Designing a nanobody against RNA-free ribonuclease P

The target is RNA-free ribonuclease P from Nitrosococcus oceani.

Target sequence: MERFILDTSVFTNPDTFNQFARDAVEATRIFLQLARRADAEFFIPGSVYEEFRLMKDLASLGGDFESVVKIRSPRRYSLTIPSEFLYELIHEVRHRIDRGLRIAEEHARMAAQPGTVADQGALITRLRERYRETLRRGIVDSREDIDVLLLAYELDGVLLSADEGLRKWADKVGVKIILPQHLRRVLENLTSCSRPQK

Starting nanobody, numbered sequentially along the chain: QVQLVESGGGVVQPGRSLRLSCAASGFTVSDYLMGWYRQAPGKQRELVAYISSDGGTTRYADSVKGRFTISRDNSKNTMYLQMNSLKPEDTAVYYCARIALLKGRPNYWGQGTQVTVSS

Predicted structure:
Amino acid sequence: MERFILDTSVFTNPDTFNQFARDAVEATRIFLQLARRADAEFFIPGSVYEEFRLMKDLASLGGDFESVVKIRSPRRYSLTIPSEFLYELIHEVRHRIDRGLRIAEEHARMAAQPGTVADQGALITRLRERYRETLRRGIVDSREDIDVLLLAYELDGVLLSADEGLRKWADKVGVKIILPQHLRRVLENLTSCSRPQK
Amino acid sequence: QVQLVESGGGVVQPGRSLRLSCAASGFTVSDYLMGWYRQAPGKQRELVAYISSDGGTTRYADSVKGRFTISRDNSKNTMYLQMNSLKPEDTAVYYCARIALLKGRPNYWGQGTQVTVSS
């Protein structure tokens, strides 16, 4: 029996939920209908589920959601991992520190170019955007991402994520990953009741 | 698609050297924990050496320390094993592998290259 580990983007990202419906709430409802019939188990870490519950429109589905998707966090205190995983995380952190310096140097050079004081606000905004997009991502900066990764490892399950950083880490550690855009087809293949071909 | 292709094996006399190459495709070698394994006739496949993703950590089996060197060339997406002072007990099929970090064992293997050390 296949085990799938879900993150919030399955339900909140239009690029993902549009395979079910144009509306996030209706898309989630259709997902739950398909998942209930599929020969598979679905899991979401507690940290990710708390994020889901904070979404006003989706919170109304909580009871139905919990009847289909198992809320389970990785067993942090008893799960064993090779110590090399820690060294790879340290390497990633060091790499990001080095990139942060290069981003800061780039923007310092831009600020030194001839220009008006009026451009400083735009430059600072651009620096913050570049920093966030490059450095504040993935399991190094996200409790939720490390929870989904470790849960998938613990359960020998399939991680559903379109996040390139998390996808790369899943590949590094040996966790199976699929793109969420294929989820509907996967669910239909795991059920006895097929829909007409598209 | 992940592919690993070994080359550079052959028959050599004891005390000579060989350099094995592992050409990788479908992924960037410097992003992963990589290793060389070998399997002698009638024996289990064993780790010979590995190199960390940043190249800062290399590790060797006791039987090859000081004689073998693992390295890589990121511009060619290729990993190497320099084998010096070869002994008859180094005779084996050598495999390059991509190691699944949390599993501590390979999830992808090459087809292997034969190394034979004999008079």
């Amino acid at each position: 029996m296949e085990r799938f580990i879900l993150d919030t983007s399955v339900f909140t990202n239009p690029d993902t939920f549009n395979q079910f419906a144009r509306d996030a709430v209706e898309a989630t409802r259709i997902f739950l209908q398909l998942a209930r019939r599929a020969d598979a188990e679905f899991f979401i870490p507690g940290s990710v589920y708390e994020e889901f519950r904070l979404m006003k429109d989706l919170a109304s589905l909580g009871g139905d959601f919990e009847s289909v998707v198992k809320i389970r966090s990785p067993r942090r205190y008893s799960l064993t991992i090779p110590s090399e995983f820690l060294y790879e995380l340290i390497h990633e952190v060091r790499h990001r520190i080095d990139r942060g310096l290069r981003i800061a140097e780039e923007h310092a050079r831009m600020a030194a170019q001839p220009g008006t004081v009026a451009d400083q606000g735009a430059l600072i905004t651009r620096l913050r955007e570049r920093y966030r997009e490059t450095l504040r991502r993935g399991i190094v900066d996200s409790r939720e991402d490390i929870d989904v990764l470790l849960l998938a490892y613990e359960l020998d399950g399939v991680l559903l994520s379109a996040d390139e950083g998390l996808r790369k880490w899943a590949d590094k550690v040996g966790v199976k990953i699929i793109l969420p855009q294929h989820l509907r087809r996967v669910l239909e293949n795991l059920t006895s009741c097929s829909r007409p071909q598209k | 698609q992940v592919q690993l292709v070994e080359s550079g094996g052959g028959v050599v006399q004891p005390g000579r050297s060989l350099r094995l190459s592992c050409a990788a495709s479908g992924f960037t070698v410097s992003d992963y924990l990589m290793g060389w394994y070998r399997q002698a006739p009638g024996k289990q496949r064993e780790l010979v050496a590995y190199i960390s993703s940043d190249g800062g950590t290399t590790r060797y089996a006791d039987s090859v320390k000081g004689r073998f060197t693992i390295s890589r060339d990121n511009s060619k997406n290729t990993m190497y094993l320099q084998m010096n002072s070869l002994k008859p007990e180094d005779t084996a099929v050598y495999y390059c592998a991509r190691i699944a970090l949390l599993k501590g064992r390979p999830n992808y293997w090459g087809q292997g290259t034969q190394v034979t050390v004999s008079s």

All structures and binding outcomes here are computed predictions, with no affinity measurements behind them.

1. What happens when the nanobody's CDR3 loop takes L102F and G104L? Result: predicted binding is about the same, and the starting design remains the reference, the best design so far. Phe102 reaches beyond leucine's contacts to target Leu149 and Leu150, while Leu104 meets target Pro82. Losses may offset this extra packing, including a backbone hydrogen bond to target Tyr153 and the salt bridge from binder Lys103 to target Asp156.

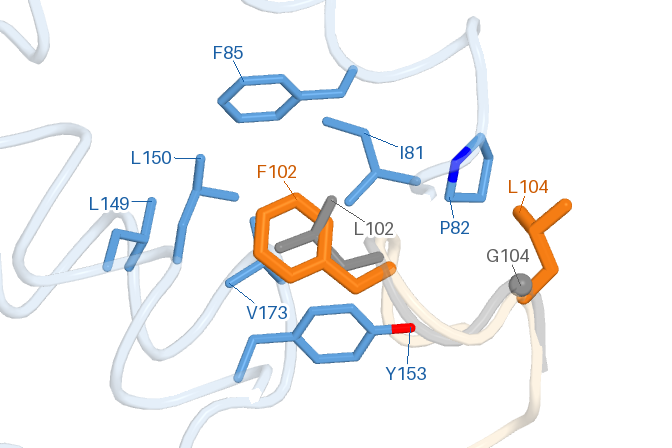
L102F and G104L beside target Pro82, Leu149, Leu150 and Tyr153, with old side chains gray, new ones orange and target residues blue. These views use one predicted model apiece and draw its polar contacts as dashes; only those that persist from model to model count as bonds in the text.

2. How does the nanobody fare with D54F in CDR2 and K103R in CDR3? Result: the modelled interaction gets weaker, so neither change is kept. Asp54 touches target His91, whereas Phe54 also reaches Arg94 and His95. Arg103 preserves the salt bridge to target Asp156 and adds packing and a hydrogen bond with Tyr153. These gains leave the decline unexplained.

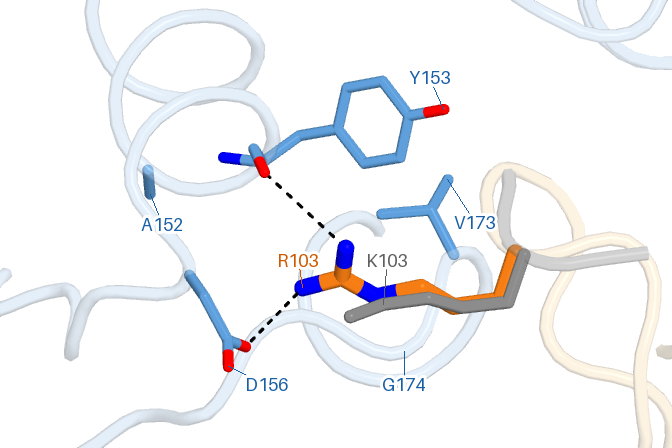
K103R with target Tyr153 and Asp156.

3. What does Y32E do in CDR1? Result: this candidate is a far poorer predicted binder and is dropped. Tyr32 hydrogen-bonds to target Asp171 and rests against Asp171 and Lys172, while the glutamate version cannot be placed reliably. Losing the ring and bringing a negative charge near Asp171 are plausible causes.

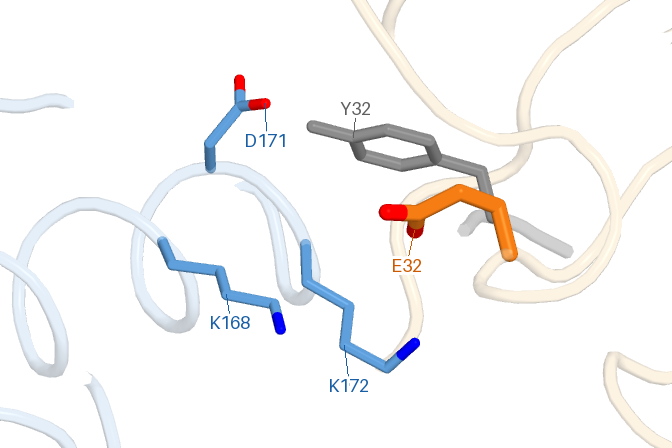
Y32E with target Lys168, Asp171 and Lys172.

4. Where does S52G, which removes a small CDR2 side chain, leave the design? Result: the change is predicted to stabilize the complex, and this candidate becomes the reference. Serine and glycine both only graze target Glu84 and Glu88, so the contacts offer no explanation. Glycine allows more backbone conformations, but any benefit from that may depend on the neighboring residues.

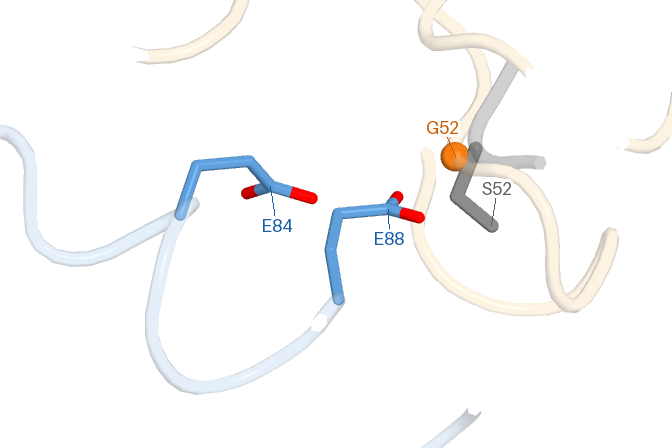
S52G near target Glu84 and Glu88.

5. What follows from pairing L33N in CDR1 with T57R in CDR2? Result: the pair is predicted to destabilize the complex and is set aside. Where threonine makes little contact, Arg57 forms salt bridges with target Glu84 and Glu88 and leans on Tyr87. However, Asn33 gives up leucine's packing against target Glu84, and binder Ser53 loses its backbone hydrogen bond to target Glu88. These losses may outweigh the new charge pairs.

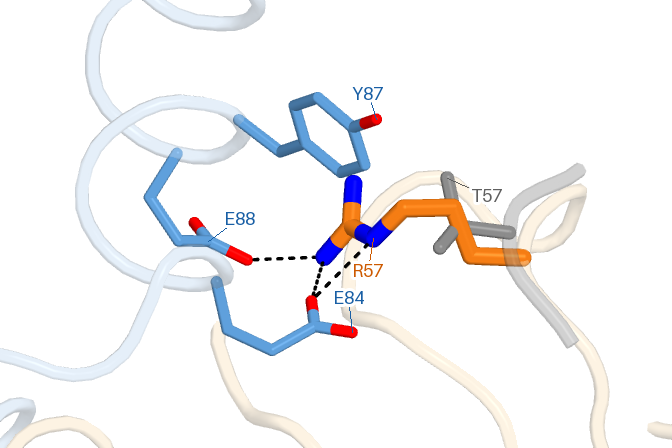
T57R with target Glu84, Tyr87 and Glu88.

6. How do the neighboring CDR3 changes L101I and L102F perform together? Result: this is a better predicted binder, and both enter the reference. Ile101 trades packing against target Glu84 for Lys172, keeping Phe85, Glu88 and Val173. Phe102 adds target Leu149 and Leu150, this time retaining the backbone hydrogen bonds to both Tyr153 and Val173. Its ring seems to fill this hydrophobic patch more fully, though this candidate cannot apportion the credit. The gain comes despite binder Lys103 losing its salt bridge.

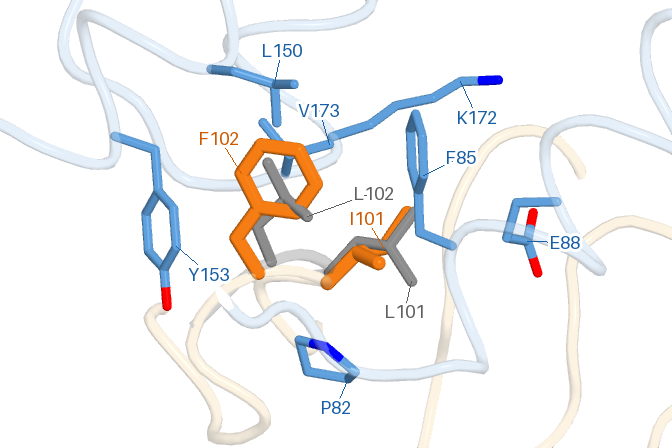
L101I and L102F among target Phe85, Leu150, Tyr153, Lys172 and Val173.

7. What is the effect of K103R alone? Result: the modelled interaction is essentially unchanged, and the reference keeps lysine. Lys103 only brushes the target, whereas arginine pairs with target Asp156, lies against Tyr153 and hydrogen-bonds to the Gly174 backbone. Meanwhile, binder Asp31 and Tyr32 lose their packing against target Lys168, and Asp31 loses a backbone hydrogen bond. Gains in one loop may cancel losses in another.

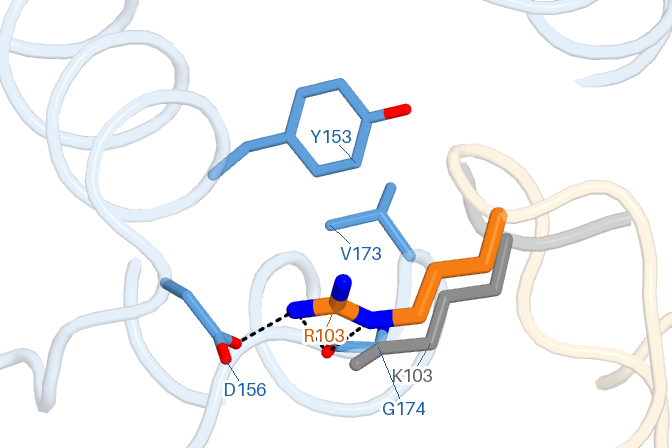
K103R beside target Tyr153, Asp156 and Gly174.

8. What if D31Y is combined with F102I? Result: the modelled interaction gets much weaker, and the reference stands. Tyr31 touches target Lys172 but lacks aspartate's salt bridge to Lys168 and backbone hydrogen bond to Lys172. Ile102 no longer reaches target Leu149 or Leu150 and loses the hydrogen bond to Tyr153. Both a charge pair and hydrophobic packing disappear, and either loss could contribute.

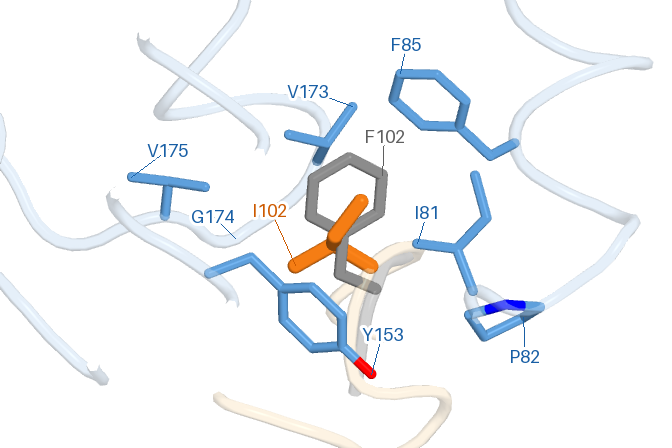
F102I with target Ile81, Phe85, Tyr153 and Val173.

9. How does F102L with K103R compare? Result: it is a poorer predicted binder and is not kept. Leu102 holds both backbone hydrogen bonds but falls short of target Leu149 and Leu150, while Arg103 again pairs with target Asp156. Since K103R alone makes little difference to this same reference, the comparison points to the value of phenylalanine's longer reach.

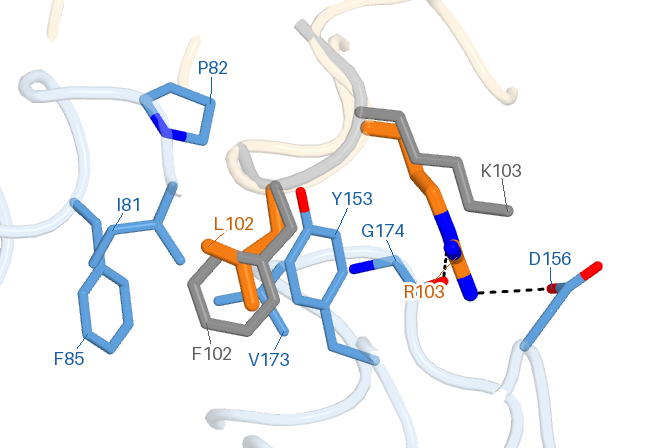
F102L and K103R near target Phe85, Tyr153, Asp156 and Gly174.

10. What do two CDR2 histidines, Y50H and S53H, bring? Result: they are predicted to destabilize the complex, so the reference is unchanged. His50 loses tyrosine's hydrogen bond to target Glu84 and finds no lasting partner. His53 packs and hydrogen-bonds with target Glu88 and His91, but lacks serine's backbone bond to Glu88. Binder Leu33 and Asp54 also lose packing, suggesting that the pair unsettles the nearby fit.

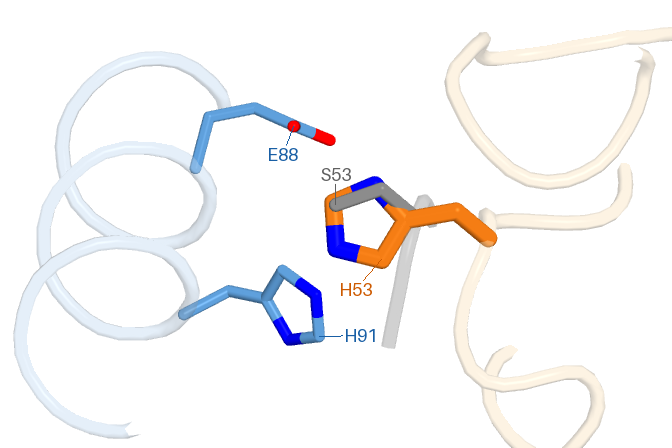
S53H with target Glu88 and His91.

11. What happens when G52S restores serine alongside D54F? Result: the modelled interaction gets stronger, making this candidate the reference. Unlike glycine, Ser52 now touches and hydrogen-bonds to target His91. Phe54 extends aspartate's contact with target His91 along the helix to Glu92 and His95, where the histidine rings may suit an aromatic partner. Glycine is favored at 52 beside Asp54, and Phe54 appears in the poorer candidate 2, so the benefit probably depends on context.

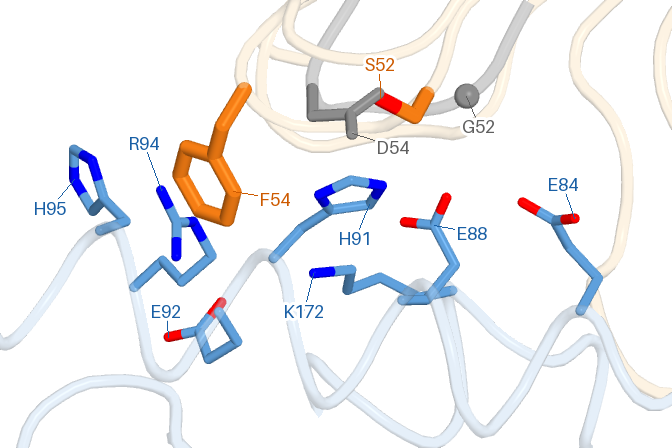
G52S and D54F beside target His91, Glu92 and His95.

12. How does CDR2 respond to S53R and F54N? Result: this is a far poorer predicted binder, and both changes are discarded. In the reference, Ser53 hydrogen-bonds to target Glu88 through both backbone and side chain, and Phe54 covers target His91, Glu92 and His95. The candidate has no trustworthy binding geometry. Arginine may be too bulky despite its complementary charge, and asparagine offers less packing surface.

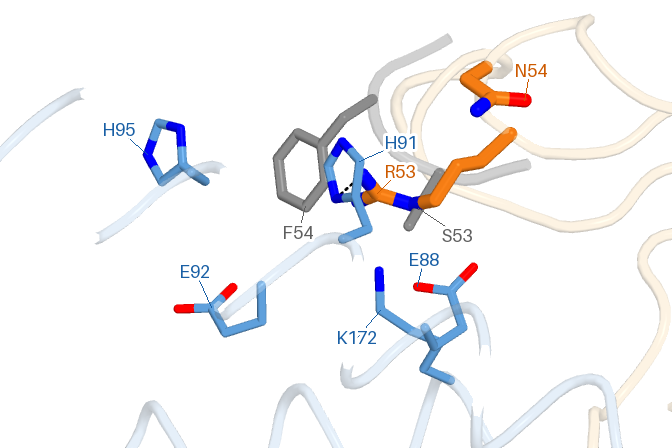
S53R and F54N with target Glu88, His91, Glu92 and His95.

13. What comes of D31T together with F102V? Result: the pair is predicted to destabilize the complex severely and is rejected. The model cannot settle on a placement, so only the old contacts offer clues. Threonine lacks the charge that Asp31 presents to target Lys168, and valine is probably too short to reach target Leu149 and Leu150. As in candidate 8, the two effects cannot be separated.

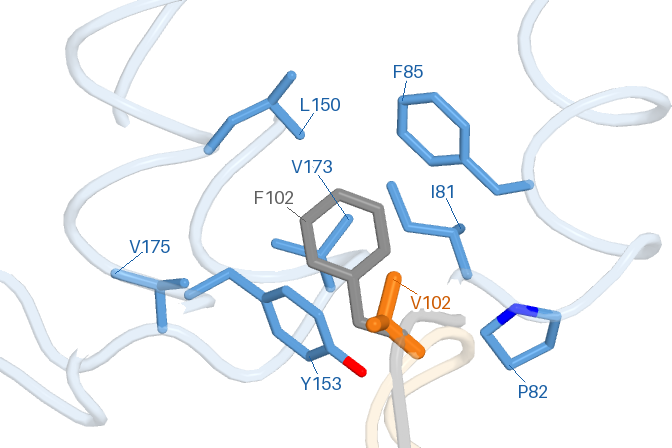
F102V with target Phe85, Leu150, Tyr153 and Val173.

14. What about larger aromatic residues in CDR3, with A100Y and I101W? Result: the modelled interaction gets far weaker, leaving the reference in place. Ala100 sits at the edge of target Lys172, Val173 and Gly174, while Ile101 nestles against target Phe85 and bonds backbone to backbone with Lys172. The new rings may crowd this close approach, although the resulting pose is too uncertain to show it.

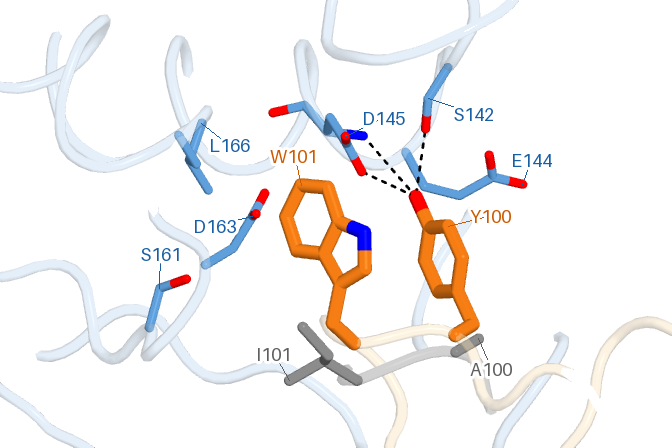
A100Y and I101W, with the old binder laid onto the new pose, near target Ser142, Glu144, Asp145 and Asp163.

15. What does R98A do at the base of CDR3? Result: predicted binding falls sharply, and arginine stays. Arg98 forms a salt bridge with target Asp171, which alanine cannot make, and without it no dependable pose emerges. This single change shows that the model relies on Arg98, probably for the charge pair and perhaps also for supporting the loop.

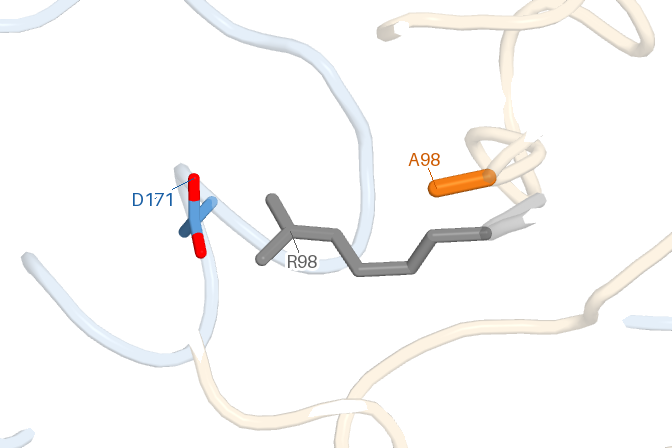
R98A with target Asp171.

16. How do T57R and I101L fare as a pair? Result: they give a poorer predicted binder and are not adopted. Arg57 exchanges threonine's hydrogen bond to target His91 for a salt bridge to Glu84 and contact with Tyr87. Leu101 shifts packing from target Lys172 to Glu84. Binder Phe54 also loses target Glu92 and His95, and binder Tyr50 loses its hydrogen bond, so a disturbed CDR2 fit may contribute.

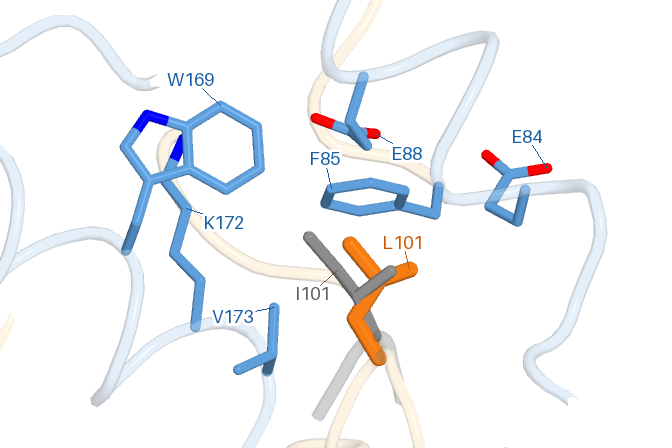
I101L among target Glu84, Phe85, Glu88 and Lys172.

17. What does I101L do by itself? Result: the modelled interaction gets weaker, so isoleucine stays. Leucine again packs against target Glu84 in place of Lys172, while keeping the backbone hydrogen bond. Binder Tyr32, Tyr50 and Phe54 each lose a contact as well. Isoleucine branches closer to the backbone, and that shape may seat the surrounding loops better.

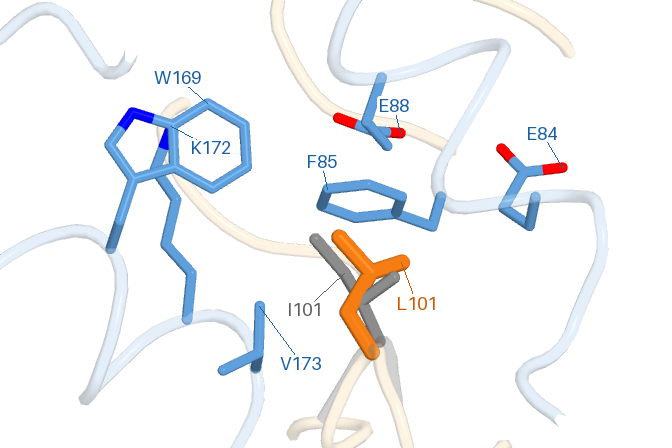
I101L beside target Glu84, Phe85, Lys172 and Val173.

The best design overall is candidate 11, which differs from the start by D54F, L101I and L102F. It is a far better predicted binder than the starting nanobody, with moderate confidence in its modelled interface.

Final sequence: QVQLVESGGGVVQPGRSLRLSCAASGFTVSDYLMGWYRQAPGKQRELVAYISSFGGTTRYADSVKGRFTISRDNSKNTMYLQMNSLKPEDTAVYYCARIAIFKGRPNYWGQGTQVTVSS

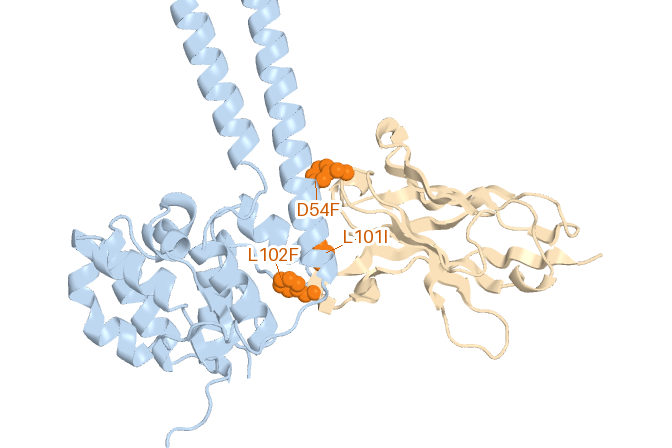
The final complex, with the target pale blue, the binder pale orange and the side chains from D54F, L101I and L102F as orange spheres.

For this target, the predictions favor a closely fitted hydrophobic CDR3. Binder Ile101 lies against target Phe85 and Val173, binder Phe102 reaches target Leu149 and Leu150, and backbone hydrogen bonds secure both. Leucine is less favored at either position. Beside them, the predictions favor a positive Arg98 and an aromatic, hydrogen-bonding Tyr32 facing target Asp171.

Other preferences are less certain because they come from paired changes: acidic Asp31 opposite target Lys168, Tyr50 bonding to target Glu84, small polar Ser53 at target Glu88, and aromatic Phe54, with Ser52 and Thr57, around target His91. The predictions argue against removing Arg98, placing an acid at 32, shrinking 102, or enlarging 100 and 101 together. Extra salt bridges from arginine at 57 or 103 bring no predicted gain in any candidate that carries them.